# Tuning a minibinder against a Cellulophaga DUF3806 protein

The target was a DUF3806 domain-containing protein from Cellulophaga.

Target sequence: MDINLILNKINFVSRYKEICLDHNDYENRLRGRNTKRYLAILKKLDENFSYVSKDKFFTLKYEYEAFELNLGLVINDGLVEPSLYVIRNEDWILYHRFDFISEKLHPGFRENFNLPKYKAEAELEAVLTEILKLYKDIRVAFVKDF

Starting binder sequence: GLAEISPHILYRIFAIAADLVRGAKTGSVDRVLDEYPDLAPYRDDVEEALQYDFEETDPNDIFLDFLREN

The predicted pose of the binder on its target:
Amino acid sequence: MDINLILNKINFVSRYKEICLDHNDYENRLRGRNTKRYLAILKKLDENFSYVSKDKFFTLKYEYEAFELNLGLVINDGLVEPSLYVIRNEDWILYHRFDFISEKLHPGFRENFNLPKYKAEAELEAVLTEILKLYKDIRVAFVKDF
Amino acid sequence: GLAEISPHILYRIFAIAADLVRGAKTGSVDRVLDEYPDLAPYRDDVEEALQYDFEETDPNDIFLDFLREN
């Protein structure tokens, strides 16, 4: 499986870079964590988001044939850590944060970009909307090619 | 040990360790974990993860190899 071809087809790196650029106010980020409110924001965007309390992250799962193509989100202290994790028949094929994926495709990415920030819940919702669109485009492209 | 940690937490531990080994983050494990307060209970696990060869190998590959062997 070559997920890198799919990511390049949808312009993943440039799109993730723009999210990071648009949401880059580290100094004024909203400190703390509100799992209940953040889950409510996520469920407004997609009813199938869930929170995994043991591992303290939010996830949206998608099954296609033998694959799970899943979005993972750690949302804490004004930072959003998005990851793609892919499982095939219980075998872990990929687990990587979006900034690490971007670095692998475009060396040097992480010199200037890593994680989008949020100053308030309204900005968090904007960040999550943009990440969700990017992730759902991965799913669409994956279904077309695999 | 590391083998008993869920894959989701383990990945984040390995990502922090990779940043420390590669010099993308500087300072002690304790200083980096100030940015990840939910990982504070895993401080010793981050220290243990520093043994892996993140300088030469993609963190994703090290993580997947670890899962396969444990």

Every structure and binding outcome here came from prediction, not measurement.

## Round 1: A15->L/N60->Q

Binder A15, in helix 1, rested against target F100. Binder N60, in helix 4, touched target H96 and hydrogen-bonded to the backbone of target Y95. The predicted effect of A15->L/N60->Q on binding was positive, and this variant became the parent sequence.

L15 reached target R97 as well as F100, while Q60 kept the backbone bond and lay along target L94, Y95 and H96. The longer side chains probably filled the interface better, though neither could be credited alone.

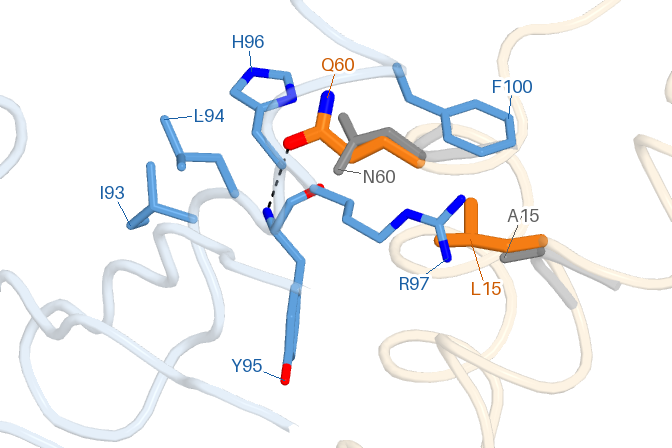
A15->L/N60->Q beside target I93 to R97 and F100, with old side chains gray, new ones orange and target residues blue. The close-ups each come from a single predicted structure, whose polar contacts are dashed; the description keeps to bonds found in a majority of the models.

## Round 2: Q60->M/L67->Q

Binder Q60 bonded to the backbone of target Y95, and L67, further along helix 4, leaned on target W92. There was reason to expect that Q60->M/L67->Q would weaken binding, so the parent sequence stayed.

Both replacements kept their packing partners, but methionine lost the hydrogen bond. That loss, or placing a polar amide against tryptophan, may have been the cost.

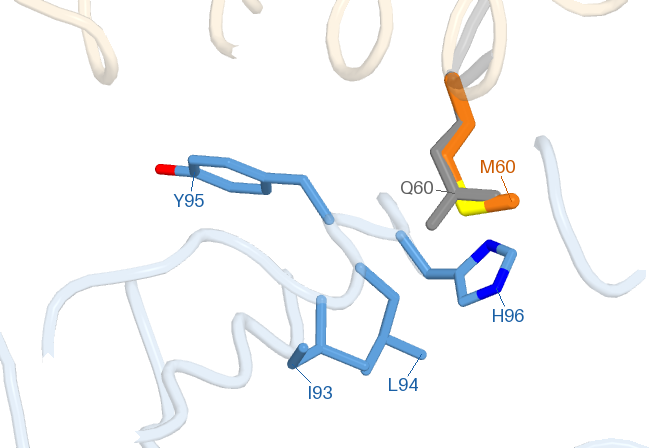
Q60->M beside target I93, L94, Y95 and H96.

## Round 3: I5->R

Binder I5, in the loop before helix 1, had no lasting contact with the target. Taken on its own, I5->R appeared to disfavor predicted binding and was dropped.

Arginine found no partner either. Elsewhere, hydrogen bonds shifted and binder L64 lost target L94, but the contacts offered no clear explanation.

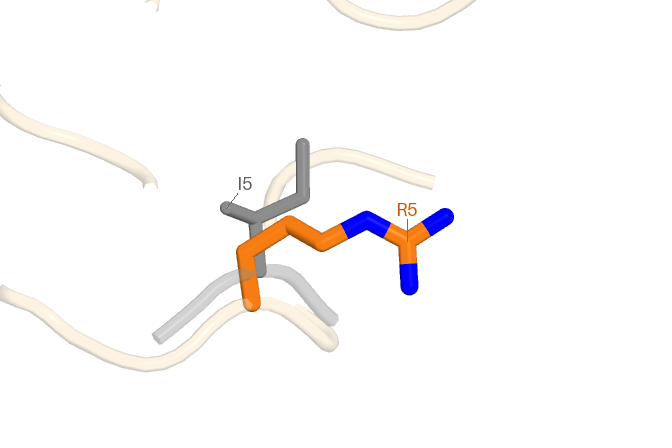
I5->R, with no target residue near enough to draw.

## Round 4: E35->F/Q60->Y

Binder E35, in helix 2, hydrogen-bonded to target Y26, while Q60 lay along target L94 to H96. With E35->F/Q60->Y, recognition of the target was predicted to deteriorate sharply, and neither mutation was kept.

The variant could not be placed reliably on the target. Bulky rings may have fitted poorly where flexible polar side chains had made hydrogen bonds.

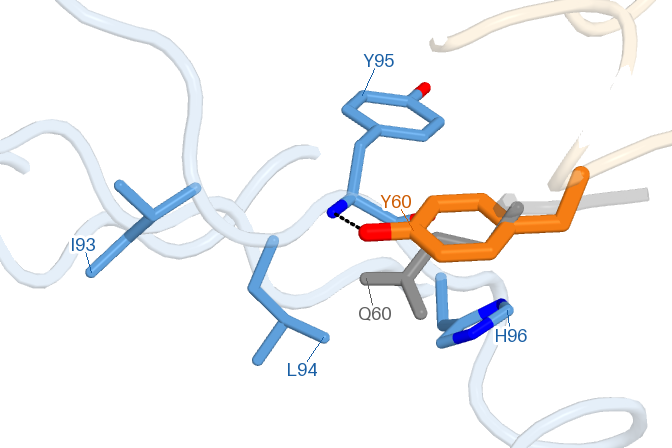
Q60->Y with target I93, L94, Y95 and H96.

## Round 5: R12->L/L15->F

In binder helix 1, R12 touched target V74 and formed a salt bridge with target E81, while L15 met target R97 and F100. For R12->L/L15->F, the prediction was strongly unfavorable, and the parent sequence stood.

No trustworthy bound arrangement emerged. Leucine cannot form a salt bridge, and phenylalanine may have outgrown the space at position 15.

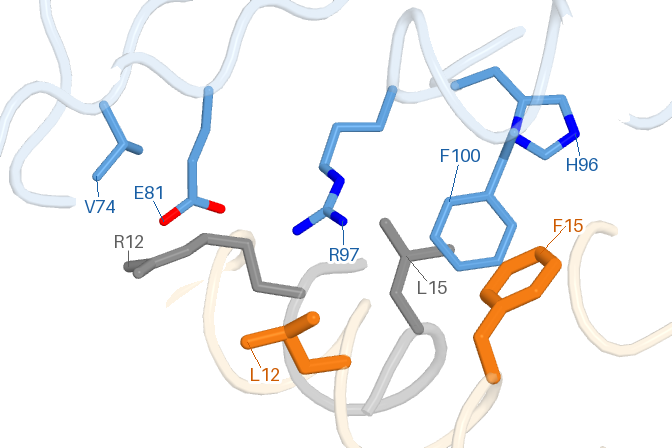
R12->L/L15->F with target V74, E81, H96, R97 and F100.

## Round 6: I5->R/E56->T

Binder loop residues I5 and E56 both lacked a regular partner on the target. The computed effect of I5->R/E56->T on binding was negative, and the pair was discarded.

Neither new residue engaged the target, while binder R12 lost its bridge to target E81 and binder Y11 stopped packing against target R97. Given round 3, I5->R may have sufficed to cause the decline.

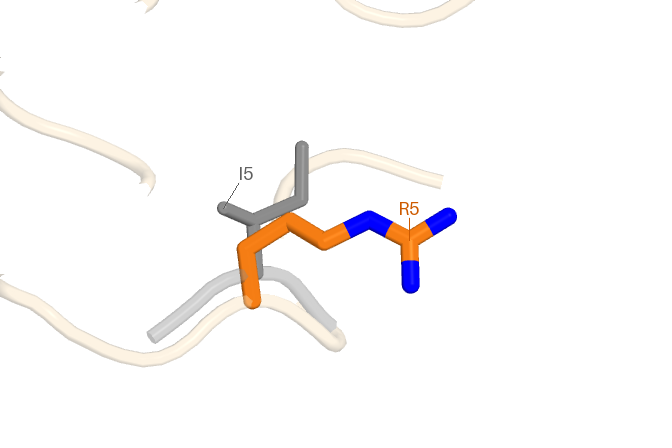
I5->R, with no target residue within drawing range.

## Round 7: S6->N/D38->E

In the binder's loops, S6 hydrogen-bonded to target D55, and D38 grazed target R33, K56, V74 and N76. There was reason to expect weaker binding from S6->N/D38->E, so it was not carried forward.

N6 kept the bond, and E38 gained a salt bridge to target R33, packing against K56 and a hydrogen bond to N76. However, binder R12 lost its bridge to target E81, which perhaps outweighed these gains.

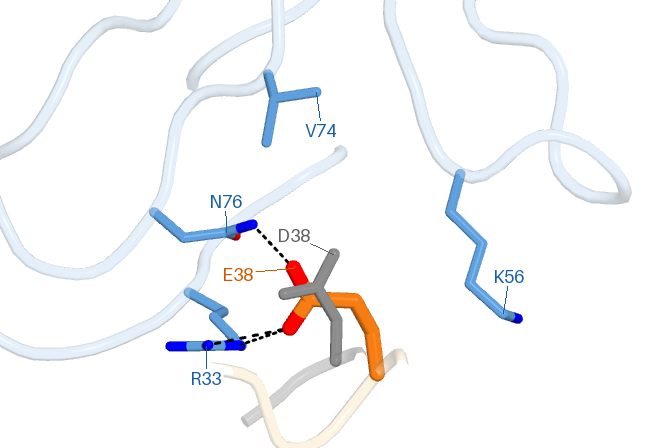
D38->E beside target R33, K56, V74 and N76.

## Round 8: D38->K/R68->E

Binder D38 lay near target R33 and K56, and R68, in helix 4, brushed target W92. Taken as a pair, D38->K/R68->E appeared to disfavor predicted binding heavily and was rejected.

The modelled complex was too uncertain to interpret. Lysine might have been repelled by its positive neighbors, but the charge reversal at 68 could also have contributed.

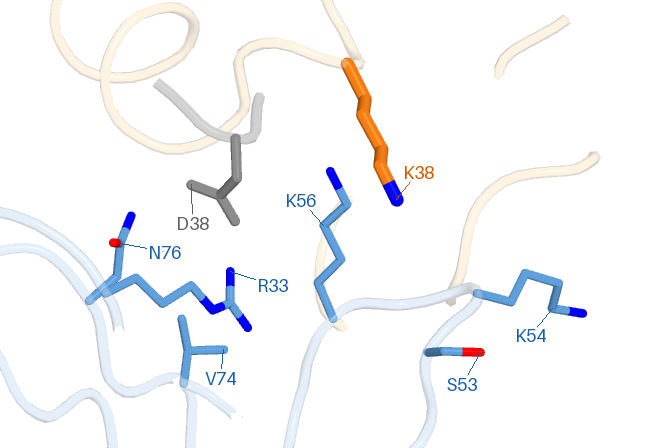
D38->K, overlaid on the parent's pose, with target R33, S53, K54, K56, V74 and N76.

## Round 9: P37->R/E56->N

Binder P37, in the loop after helix 2, only skimmed target N76, and E56 made no persistent contact. With P37->R/E56->N, recognition was predicted to improve, and both mutations entered the parent sequence.

R37 formed a salt bridge with target D77 despite the nearby positive charge of target R31, which now hydrogen-bonded to the backbone of binder D34. Since N56 had no regular partner, arginine seemed the likelier contributor, although it was not tested alone.

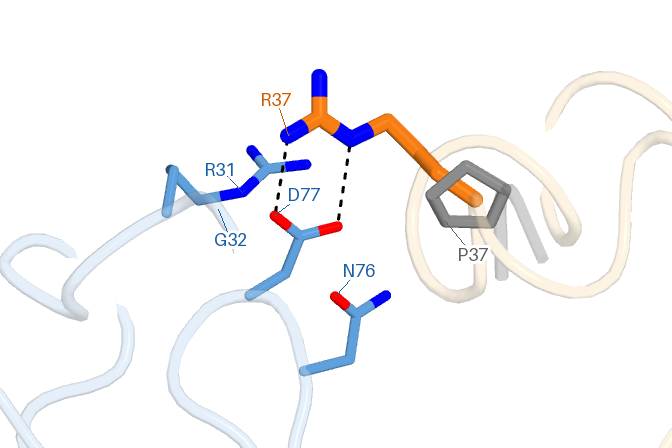
P37->R beside target R31, G32, N76 and D77.

## Round 10: D19->I/Q60->H

Binder D19, in helix 1, formed a salt bridge with target R110, while Q60 hydrogen-bonded to target H96 and the Y95 backbone. The modelled effect of D19->I/Q60->H on binding was strongly negative, leaving the parent sequence unchanged.

I19 scarcely reached target F100 and R110. H60 retained the backbone bond but packed only against target H96, and binder P59 lost target F100. The missing charge pair and thinner packing plausibly both mattered.

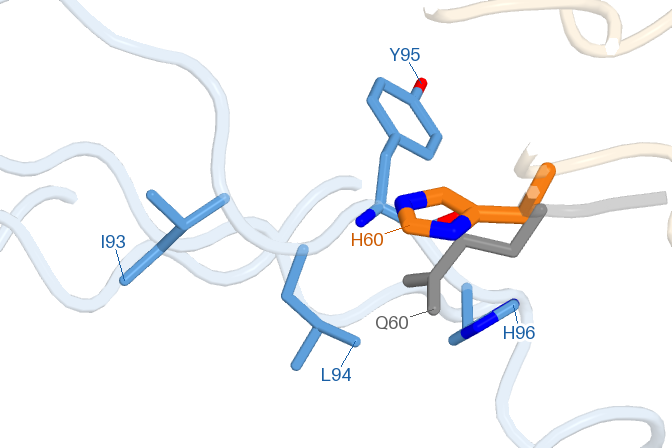
Q60->H beside target I93, L94, Y95 and H96.

## Round 11: R12->A/R37->K

Binder R12 and R37 formed salt bridges with target E81 and D77, respectively. For R12->A/R37->K, the prediction was strongly unfavorable, so both arginines stayed.

As in round 5, a variant lacking R12 had no dependable placement. Lysine preserved the charge at 37, so suspicion fell on R12->A, though neither round isolated position 12.

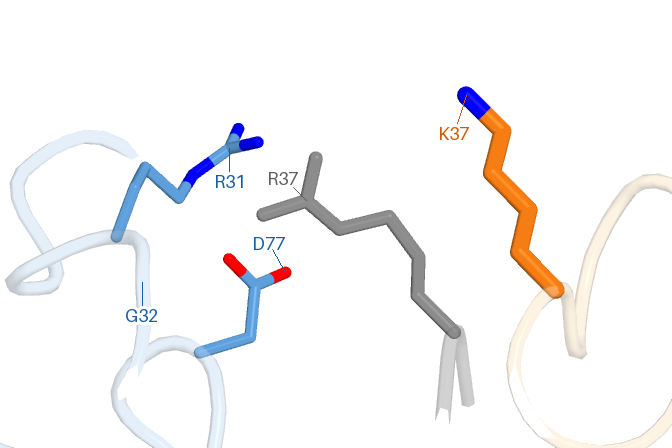
R37->K with target R31, G32 and D77.

## Round 12: Y11->N/L67->V

Binder Y11, in helix 1, lay across target Y95 to R97 and bonded to that strand's backbone, while L67 touched target W92. Taken together, Y11->N/L67->V appeared about neutral for predicted binding and was not adopted.

N11 touched only target Y95, and V67 still met W92. Binder L64 regained target I93 and binder R68 bonded to the backbone of target W92, possibly offsetting the lost tyrosine contacts.

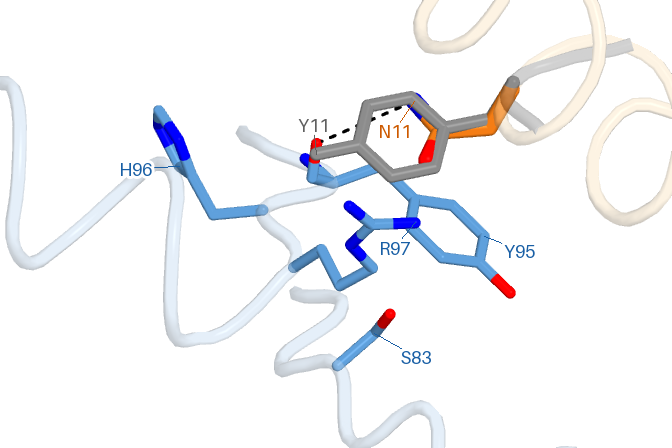
Y11->N beside target S83, Y95, H96 and R97.

## Round 13: S6->K/D38->Y

Binder S6 and D38 hydrogen-bonded to target D55 and N76, respectively. With S6->K/D38->Y, recognition was expected to deteriorate, and the parent sequence was retained.

K6 merely grazed target K54, and Y38 rested against target K56. Both hydrogen bonds disappeared, suggesting that these larger side chains were poor substitutes for short polar ones.

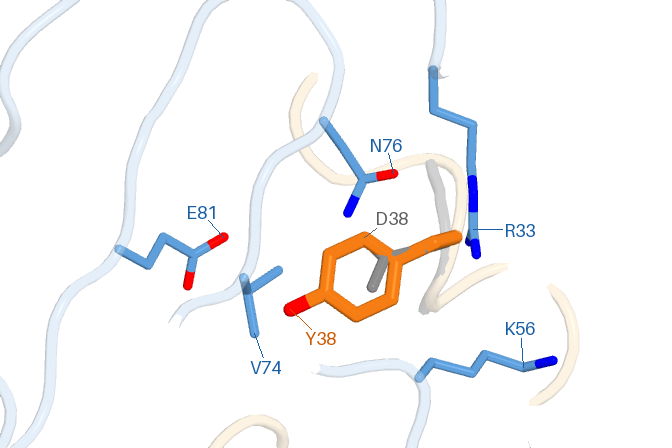
D38->Y beside target R33, K56, V74, N76 and E81.

## Round 14: I5->R

Binder I5 still lacked a stable target contact in the current parent sequence. There was reason to expect that I5->R would weaken binding here too, and isoleucine stayed.

R5 remained unpartnered, and binder Y11 lost its bond to the backbone of target Y95, as in rounds 3 and 6. An indirect effect on helix 1 was possible but unproven.

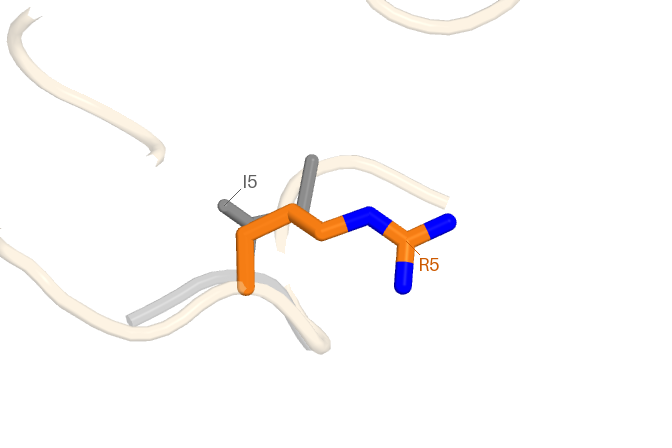
I5->R, with no target residue close enough to show.

## Round 15: R37->P/F63->Y

Binder R37 paired with target D77, and F63, in helix 4, sat against target Y95. For R37->P/F63->Y, the prediction was strongly unfavorable, and both were set aside.

Proline gave up the salt bridge, and binder D34 lost its backbone bond to target R31, undoing the gains of round 9. Y63 still met target Y95, but its added hydroxyl may have carried a cost too.

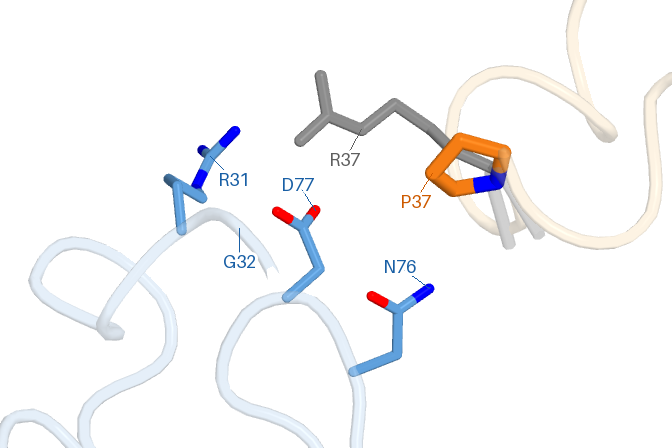
R37->P beside target R31, G32, N76 and D77.

## Round 16: I16->Y

Binder I16, in helix 1, made no sustained contact with the target. Taken on its own, I16->Y appeared to favor predicted binding and joined the parent sequence.

Y16 did not engage the target either. Binder D19 gained a salt bridge to target R97 and binder R22 packed against the like-charged target R110, while binder Y36 lost target E81 and binder R37 lost its bridge to target D77. Tyrosine may have adjusted how the helices sat, but the contacts did not settle the cause.

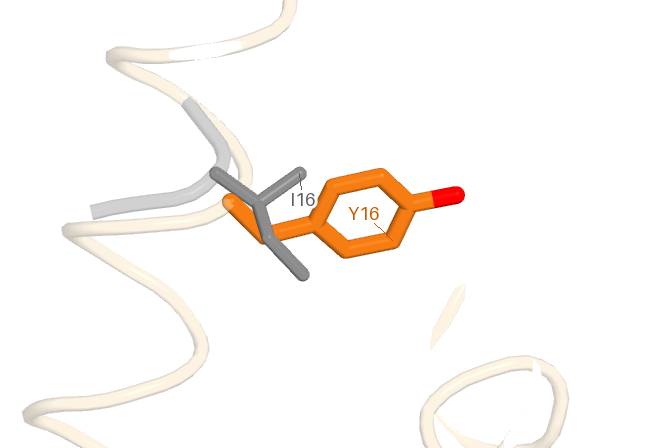
I16->Y, with no target residue near enough to draw.

## What the target wanted

The best design carried A15->L/I16->Y/P37->R/E56->N/N60->Q. It was predicted to bind far better than the starting sequence, with a confidently modelled interface.

Final binder sequence: GLAEISPHILYRIFLYAADLVRGAKTGSVDRVLDEYRDLAPYRDDVEEALQYDFENTDPQDIFLDFLREN

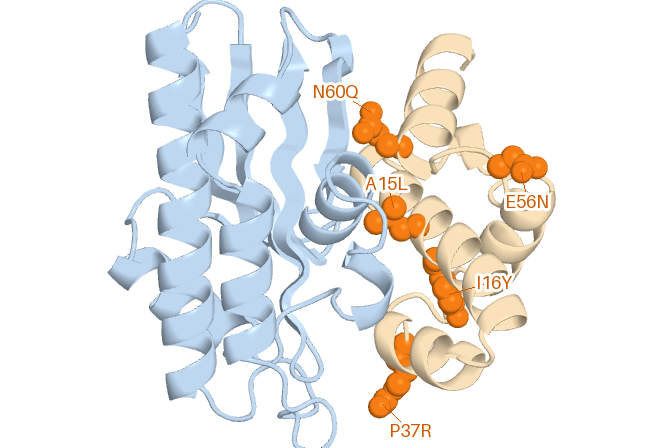
The final complex, with the target pale blue, the binder pale orange and the mutated side chains as orange spheres.

The predictions favored an interface built on binder helix 1. H8 nestled among target D55, F57, Y85, W92 and Y95. A positive R12 faced target E81, an aliphatic L15 met target R97 and F100, and a negative D19 paired with target R97 and R110. Binder Y11 seemed replaceable despite its broad contacts.

In helix 4, they favored a long, hydrogen-bonding Q60 beside target Y95 and H96, with hydrophobic F63, L64 and L67 covering target W92 to Y95. Elsewhere in the binder, they preferred isoleucine at 5, tyrosine at 16, short polar residues at 6 and 38, and arginine at 37, although its salt bridge did not persist.

They argued most directly against arginine at binder position 5. Paired mutations also cautioned against removing the charges at 12 or 19, placing aromatic rings at 15, 35 or 60, restoring proline at 37, and reversing the charges at 38 and 68.